Mutating a minibinder against the exodeoxyribonuclease 7 small subunit

Target, exodeoxyribonuclease 7 small subunit from Selenomonadales: MNKKSMNKMSFEEAIKKLEEIVKHLERGELTLDESLTQFSEGIALSQHCLARLENAEQQIDKMLREEEGTIIEKPLQLQEDAKC

Starting binder: MSIEEIKERLAEKAEEADEIIAELNEVFKIIEKLPEDPREKLEDVLDELYDNVVEIADRIADMIDALDEMERRS

Backbone model:
């Protein structure tokens, strides 16, 4: 079971958190232990992003086979509205 | 909805991934200056994170290419 609080996290939100973590590492203010923790969180976020992309890849595969008359019930979406 | 809109949103996400990759290269430069023991430990996790973000960018690019091909066939 890979359910975590980030199960609800959108791809865009995960990417933003990942960027924040990397910027934090860039500042060089963290101890070794803090840096390892930040890298571990970054890796988990990157894996979450990859899982979200897998769904999008499947939707695109369906669209590529549309020439065979397959009906697509929902269009592909990766963004969240109004999250500025 | 439209393929064009989807490609635009994917391109934005690819740019964000590319920016993270550039920032990780800067982190690598900082880590290179560390003593050998902490440097080796941090390089391992940096390499894993870097590889994952590169894979994110590659998969987004592949999706954009697939959508481009779809438009050319229609």
């Amino acid at each position: 079971m890979n359910k975590k609080s980030m199960n609800k996290m959108s791809f865009e939100e995960a990417i933003k958190k990942l960027e924040e973590i990397v910027k934090h590492l860039e500042r060089g203010e963290l101890t070794l232990d803090e840096s390892l923790t930040q890298f571990s969180e970054g890796i988990a976020l990157s894996q979450h992003c990859l899982a979200r992309l897998e769904n999008a890849e499947q939707q695109i595969d369906k669209m590529l086979r549309e020439e065979e008359g397959t009906i697509i019930e929902k269009p592909l979406q990766l963004q969240e509205d109004a999250k500025c | 909805m439209s393929i064009e809109e989807i490609k635009e949103r994917l391109a934005e996400k690819a740019e964000e991934a590319d920016e993270i990759i550039a920032e990780l290269n800067e982190v690598f430069k900082i880590i290179e200056k560390l003593p050998e023991d902490p440097r080796e430990k941090l390089e391992d996790v940096l390499d894993e994170l870097y590889d994952n973000v590169v894979e994110i960018a590659d998969r987004i690019a592949d999706m954009i290419d697939a959508l481009d091909e779809m438009e050319r066939r229609s």

Every structure and binding outcome described here was predicted by computer rather than measured.

Round 1. Ile20→Phe and Ile56→Ser were made together. The binder's first-helix Ile20 had rested against target Ile15, Leu18 and Glu19, and its second-helix Ile56 against target Phe11, Ser46, Cys49, Leu50 and Leu53. The variant's predicted engagement with the target faded sharply, and both isoleucines stayed. No reliable binding arrangement emerged. Crowding at 20 or lost hydrophobic surface at 56 could have been responsible.

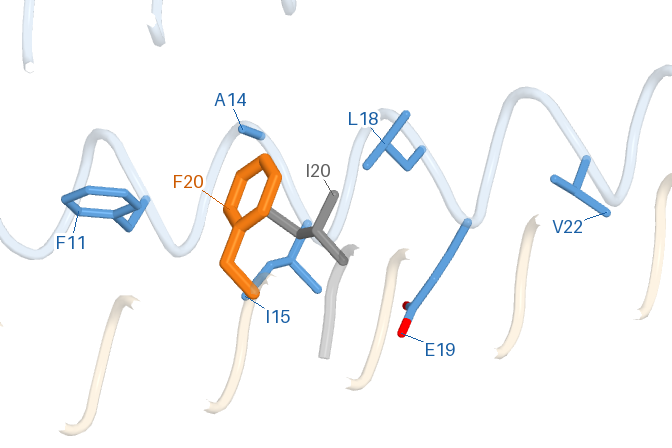
Ile20→Phe near target Ile15, Leu18 and Glu19, with the old side chain in gray, the new one in orange and target residues in blue. Dashes in these pictures mark polar contacts in a single prediction; only those that persist from model to model count as bonds in the text.

Round 2. Ile20→Ser alone changed the binder side chain that met target Ile15, Leu18 and Glu19. The variant was predicted to bind far worse than the current lead and was dropped. The model could not place it with any certainty. A small, polar serine probably left this largely hydrophobic patch uncovered.

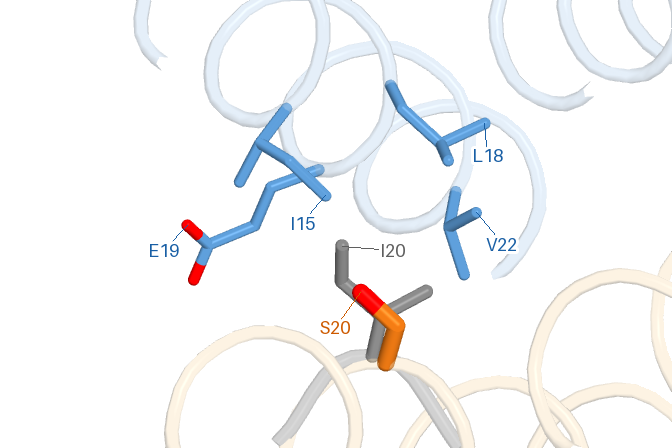
Ile20→Ser, overlaid on the earlier design's pose, with target Ile15, Leu18, Glu19 and Val22.

Round 3. Lys13→Tyr replaced a first-helix lysine that lay against target Phe11. Here the mutation raised predicted binding, and the variant became the current lead. Tyr13 kept the Phe11 contact and also reached target Glu12. An aromatic ring likely made a better partner for phenylalanine than a flexible, charged chain had.

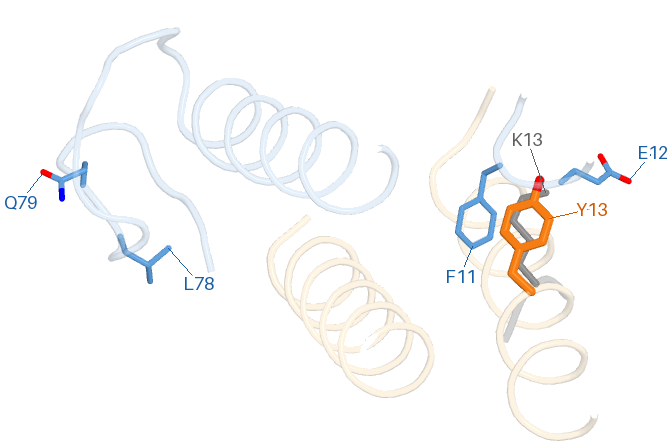
Lys13→Tyr with target Phe11 and Glu12.

Round 4. Glu16→Ala was paired with Val45→Tyr. In the binder's first helix, Glu16 had touched target Ile15; in its second, Val45 had touched target Leu36, Phe39 and Ile43. The pair was expected to leave the binder about as able to bind, and neither was kept. Ala16 only grazed Ile15, Tyr45 added target Ser40 to the valine's contacts, and binder Leu49 lost target Leu18. Gains and losses may have cancelled.

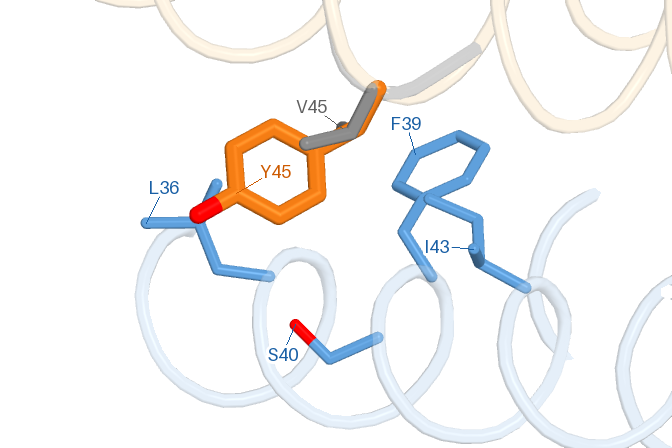
Val45→Tyr with target Leu36, Phe39, Ser40 and Ile43.

Round 5. Leu42→Phe and Leu46→Ile both fell in the binder's second helix. Leu42 had nestled among target Leu32, Ser35, Leu36 and Phe39, and Leu46 beside target Phe39. Set against the current lead, the variant was a weaker binder in the model and was discarded. Both positions kept their partners, while binder Glu16 came near the like-charged target Glu19. That repulsion or a poorer fit of either side chain may have contributed.

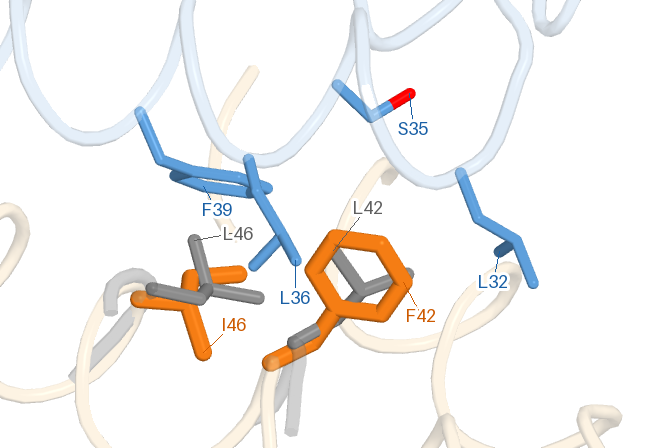
Leu42→Phe and Leu46→Ile with target Leu32, Ser35, Leu36 and Phe39.

Round 6. Leu24→Gly was combined with Arg73→Met. The binder's first-helix Leu24 had contacted target Val22, and Arg73, at the end of its second helix, had formed a salt bridge with target Glu68. The pair was predicted to reduce affinity greatly and was not retained. The modelled complex was too uncertain to interpret. Glycine removes a side chain and tends to destabilize helices, making it a plausible cause, though the mutations were not separated.

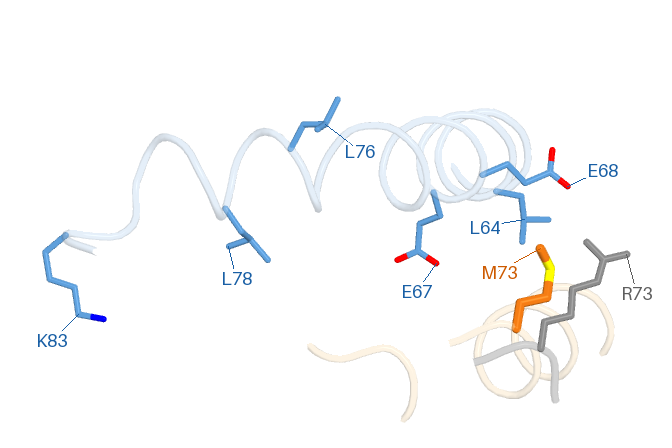
Arg73→Met with target Leu64, Glu67 and Glu68.

Round 7. Ser74→Gln altered the binder's last residue, which only brushed target Glu67. Predicted engagement remained about steady, and the current lead stood. Gln74 was just as marginal, although binder Arg59 settled against target Glu57. The loose chain end probably contributed little with either side chain.

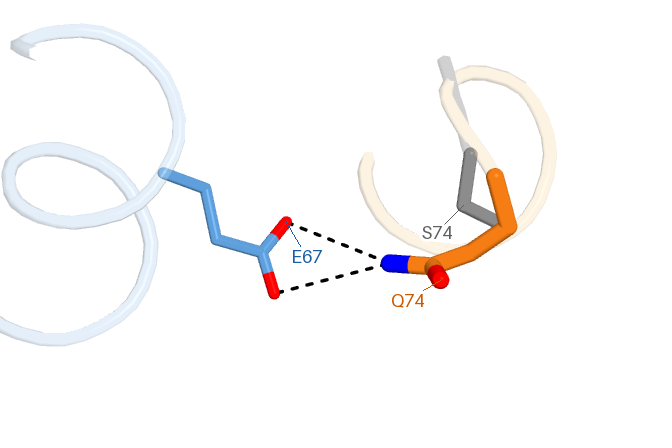
Ser74→Gln with target Glu67.

Round 8. Glu16→Arg and Ile30→Gln changed first-helix residues that had touched target Ile15 and Glu26, respectively. The variant bound the target better in the prediction, and both mutations entered the current lead. Arg16 kept Ile15 and formed a salt bridge with target Glu19. Gln30 stayed against target Glu26 and hydrogen-bonded to its backbone. Both plausibly suited this acidic stretch, but neither could be credited alone.

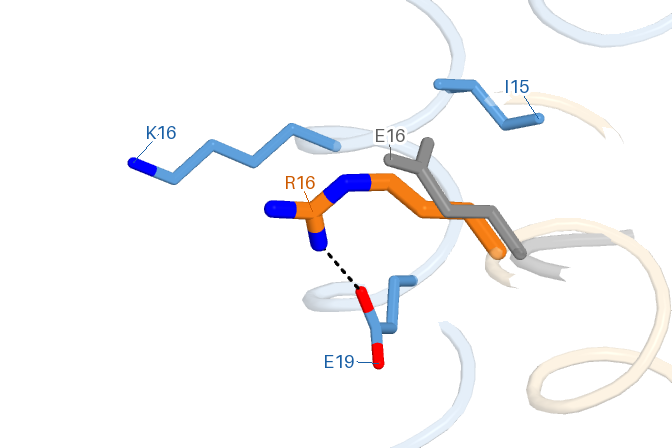
Glu16→Arg with target Ile15, Lys16 and Glu19.

Round 9. Leu42→His and Ile56→Val came next. Binder Leu42 had met target Leu32, Ser35, Leu36 and Phe39, and binder Ile56 had met target Phe11, Ser46, Cys49, Leu50 and Leu53. Here the mutations lowered computed binding and were set aside. His42 hydrogen-bonded to the Leu32 backbone but lost Ser35, while Val56 lost Ser46 and Cys49. Neighboring contacts also shifted. A more polar residue at 42, a shorter one at 56, or both may have loosened the hydrophobic fit.

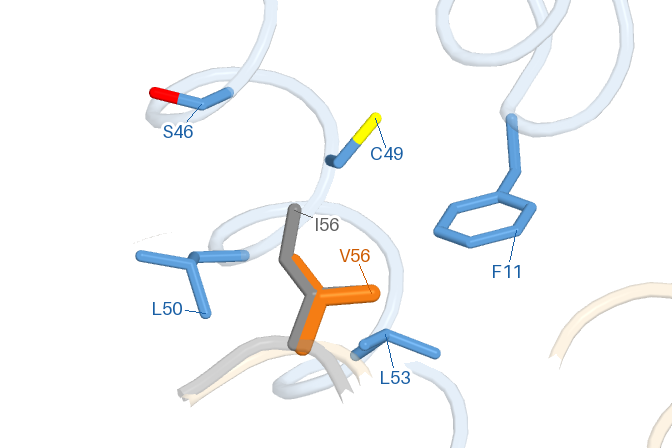
Ile56→Val with target Phe11, Ser46, Cys49, Leu50 and Leu53.

Round 10. Arg16→Met replaced the binder arginine that touched target Ile15 and paired with target Glu19. The mutation was expected to leave the binder roughly as able to bind, so Arg16 stayed. Met16 lay along target Ile15 and Lys16 without the salt bridge, and the distant bridge from binder Arg73 to target Glu68 also disappeared. Neither bridge seemed essential; nonpolar contact from methionine may have compensated.

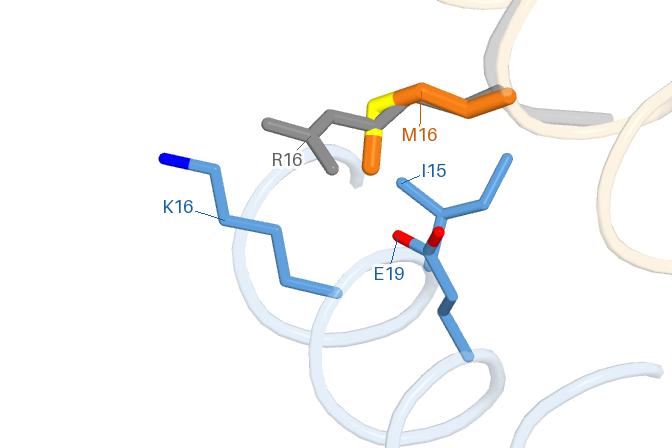
Arg16→Met with target Ile15, Lys16 and Glu19.

Round 11. Met63→Glu changed a second-helix residue that spanned target Ala56, Glu57 and Ile60. Against the current lead, the variant was a much weaker predicted binder and was rejected. Glu63 still touched Glu57 and Ile60 but lost Ala56, and the binder's Arg73 bridge was absent. Placing a negative charge beside target Glu57, on an otherwise nonpolar patch, was the likely cost.

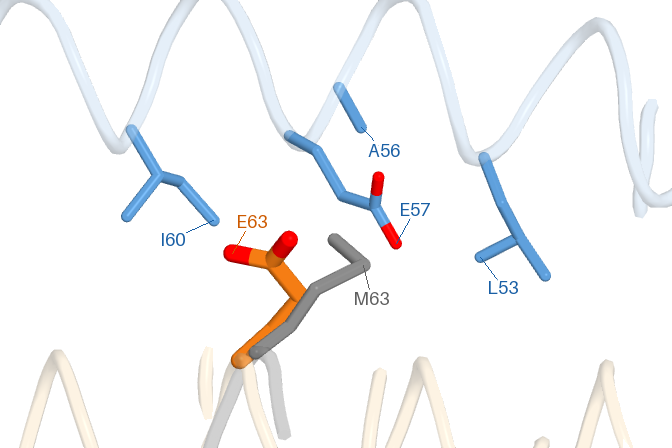
Met63→Glu with target Ala56, Glu57 and Ile60.

Round 12. Val45→Ile lengthened the binder side chain facing target Leu36, Phe39 and Ile43. Compared with the current lead, it was predicted to reduce affinity greatly, and valine stayed. Ile45 kept Phe39 and Ile43 but lost Leu36. That hardly explained so large a drop, and bulk alone was an unlikely reason, since the larger tyrosine had been tolerated alongside Ala16 in round 4.

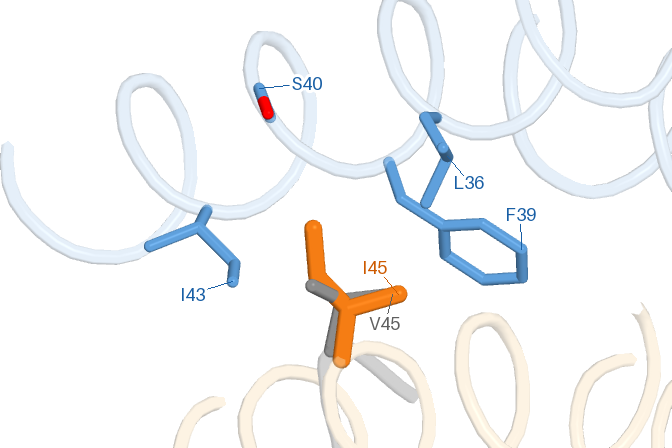
Val45→Ile with target Leu36, Phe39 and Ile43.

Round 13. Ile60→Tyr replaced a second-helix residue seated against target Leu53. Modelled engagement faded steeply, and the mutation was dropped. Tyr60 kept Leu53 and reached target Phe11, but binder Ile56 lost its own hold on Phe11, and the Arg73 bridge was gone. The ring may have displaced a well-fitted neighbor.

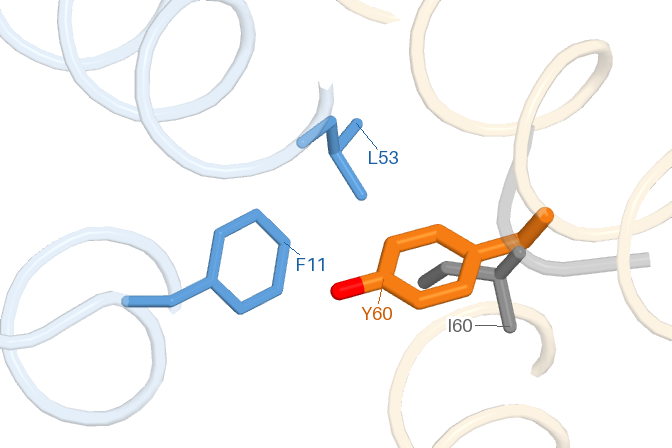
Ile60→Tyr with target Phe11 and Leu53.

Round 14. Leu24→Glu changed the binder's first-helix contact with target Val22. The variant was predicted to bind worse, so leucine remained. Glu24 still touched Val22, and binder Met63 picked up target Leu53. A charged group was probably a poor cover for valine. Together with round 6, this suggested a preference for a hydrophobic side chain at 24.

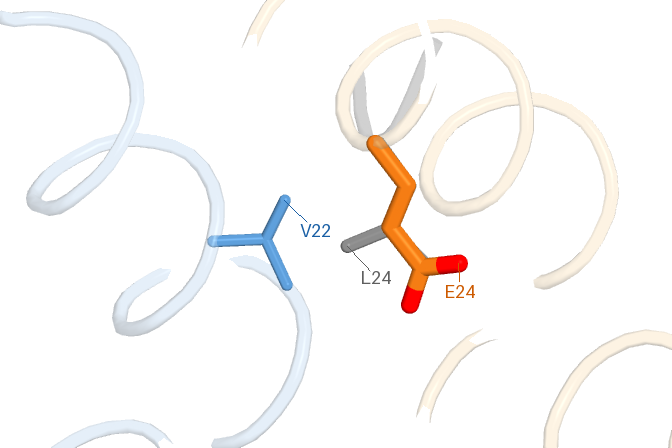
Leu24→Glu with target Val22.

Round 15. Glu19→Met and Glu55→Leu replaced two binder glutamates. The former, in the first helix, had sat near the target's own Glu19; the latter, in the second, had leaned on target Leu50. Here the mutations kept predicted binding about steady and were not adopted. Met19 made only glancing contact with target Glu19, and Leu55 stayed on Leu50. Removing the like-charge pairing brought no evident net benefit, perhaps because these positions were fairly exposed to solvent.

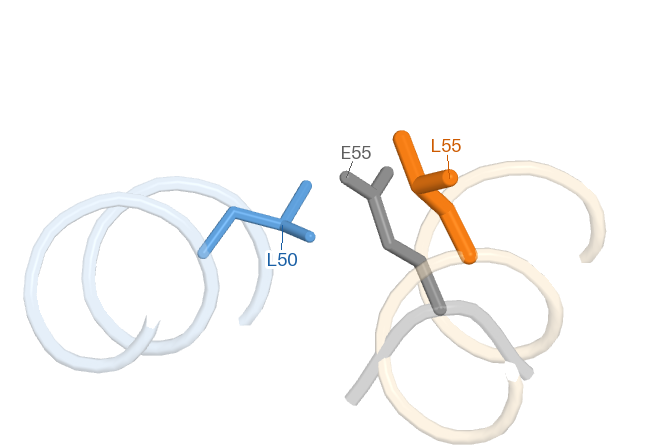
Glu55→Leu with target Leu50.

Round 16. Gln30→Tyr replaced the binder glutamine that touched target Glu26 and hydrogen-bonded to its backbone. The mutation was expected to leave the binder less able to bind and was discarded. Tyr30 contacted target Gly28 instead, and the Arg73 bridge was again missing. Giving up Glu26, which both isoleucine and glutamine had touched, may have accounted for the decline.

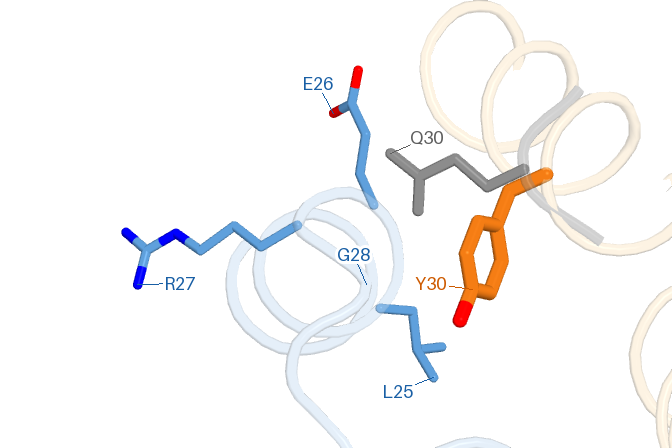
Gln30→Tyr with target Glu26 and Gly28.

Round 17. Met63→Ser and Asp65→Glu were made in the binder's second helix. Met63 had covered target Ala56, Glu57 and Ile60, whereas Asp65 had no consistent partner on the target. The variant was a weaker predicted binder than the current lead, and neither mutation was kept. Ser63 scarcely reached Glu57 and Ile60, Glu65 remained unengaged, and the Arg73 bridge was lost. Losing methionine's long nonpolar chain seemed the likelier cause, consistent with round 11.

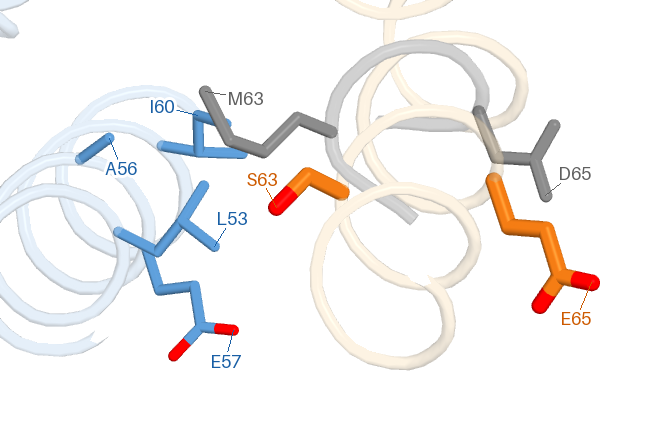
Met63→Ser and Asp65→Glu with target Ala56, Glu57 and Ile60.

Round 18. Leu46→Tyr changed a second-helix residue lying against target Phe39. The mutation was predicted to enhance affinity, and the variant became the current lead. Tyr46 had the same partner, so no new contact explained the gain. Its ring may have fitted the phenylalanine better than either leucine or the isoleucine of round 5.

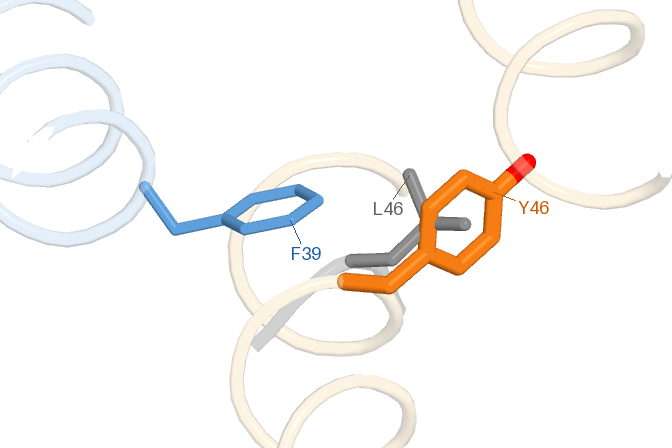
Leu46→Tyr with target Phe39.

The round 18 design was the best overall, carrying Lys13→Tyr, Glu16→Arg, Ile30→Gln and Leu46→Tyr. It was predicted to bind far better than the starting binder, and its interface was modelled with confidence.

Final binder: MSIEEIKERLAEYAERADEIIAELNEVFKQIEKLPEDPREKLEDVYDELYDNVVEIADRIADMIDALDEMERRS

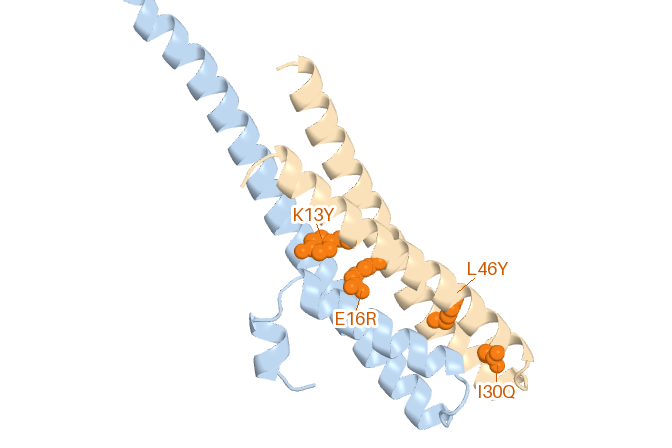
The whole final complex, with the target in pale blue, the binder in pale orange and side chains that differ from the start as orange spheres.

The predictions favored a binder whose two helices cover the target's hydrophobic surface with closely fitted side chains. In the first helix, that meant Ile20 against target Ile15 and Leu18, and Leu24 against target Val22. In the second, it meant Val45 against target Phe39 and Ile43, Ile60 against target Leu53, and Met63 against target Ala56 and Ile60. Binder Leu42, near target Leu32 and Leu36, and Ile56, between target Phe11 and Leu53, also looked important, though they were only changed alongside other mutations. Tyrosine was favored at binder positions 13 and 46, facing target Phe11 and Phe39.

Toward the edges, the predictions favored Arg16 and Gln30 as a pair near target Glu19 and Glu26. Methionine served about as well at 16, however, and Gln30's hydrogen bond was not evident in the final model. Binder positions 19, 55 and 74 appeared tolerant. The models disfavored small or acidic residues on the hydrophobic patches, especially serine at 20 and glutamate at 63 beside target Glu57. They also disfavored tyrosine at 30 or 60 and even the conservative isoleucine at 45, so added bulk was no general route to better predicted binding.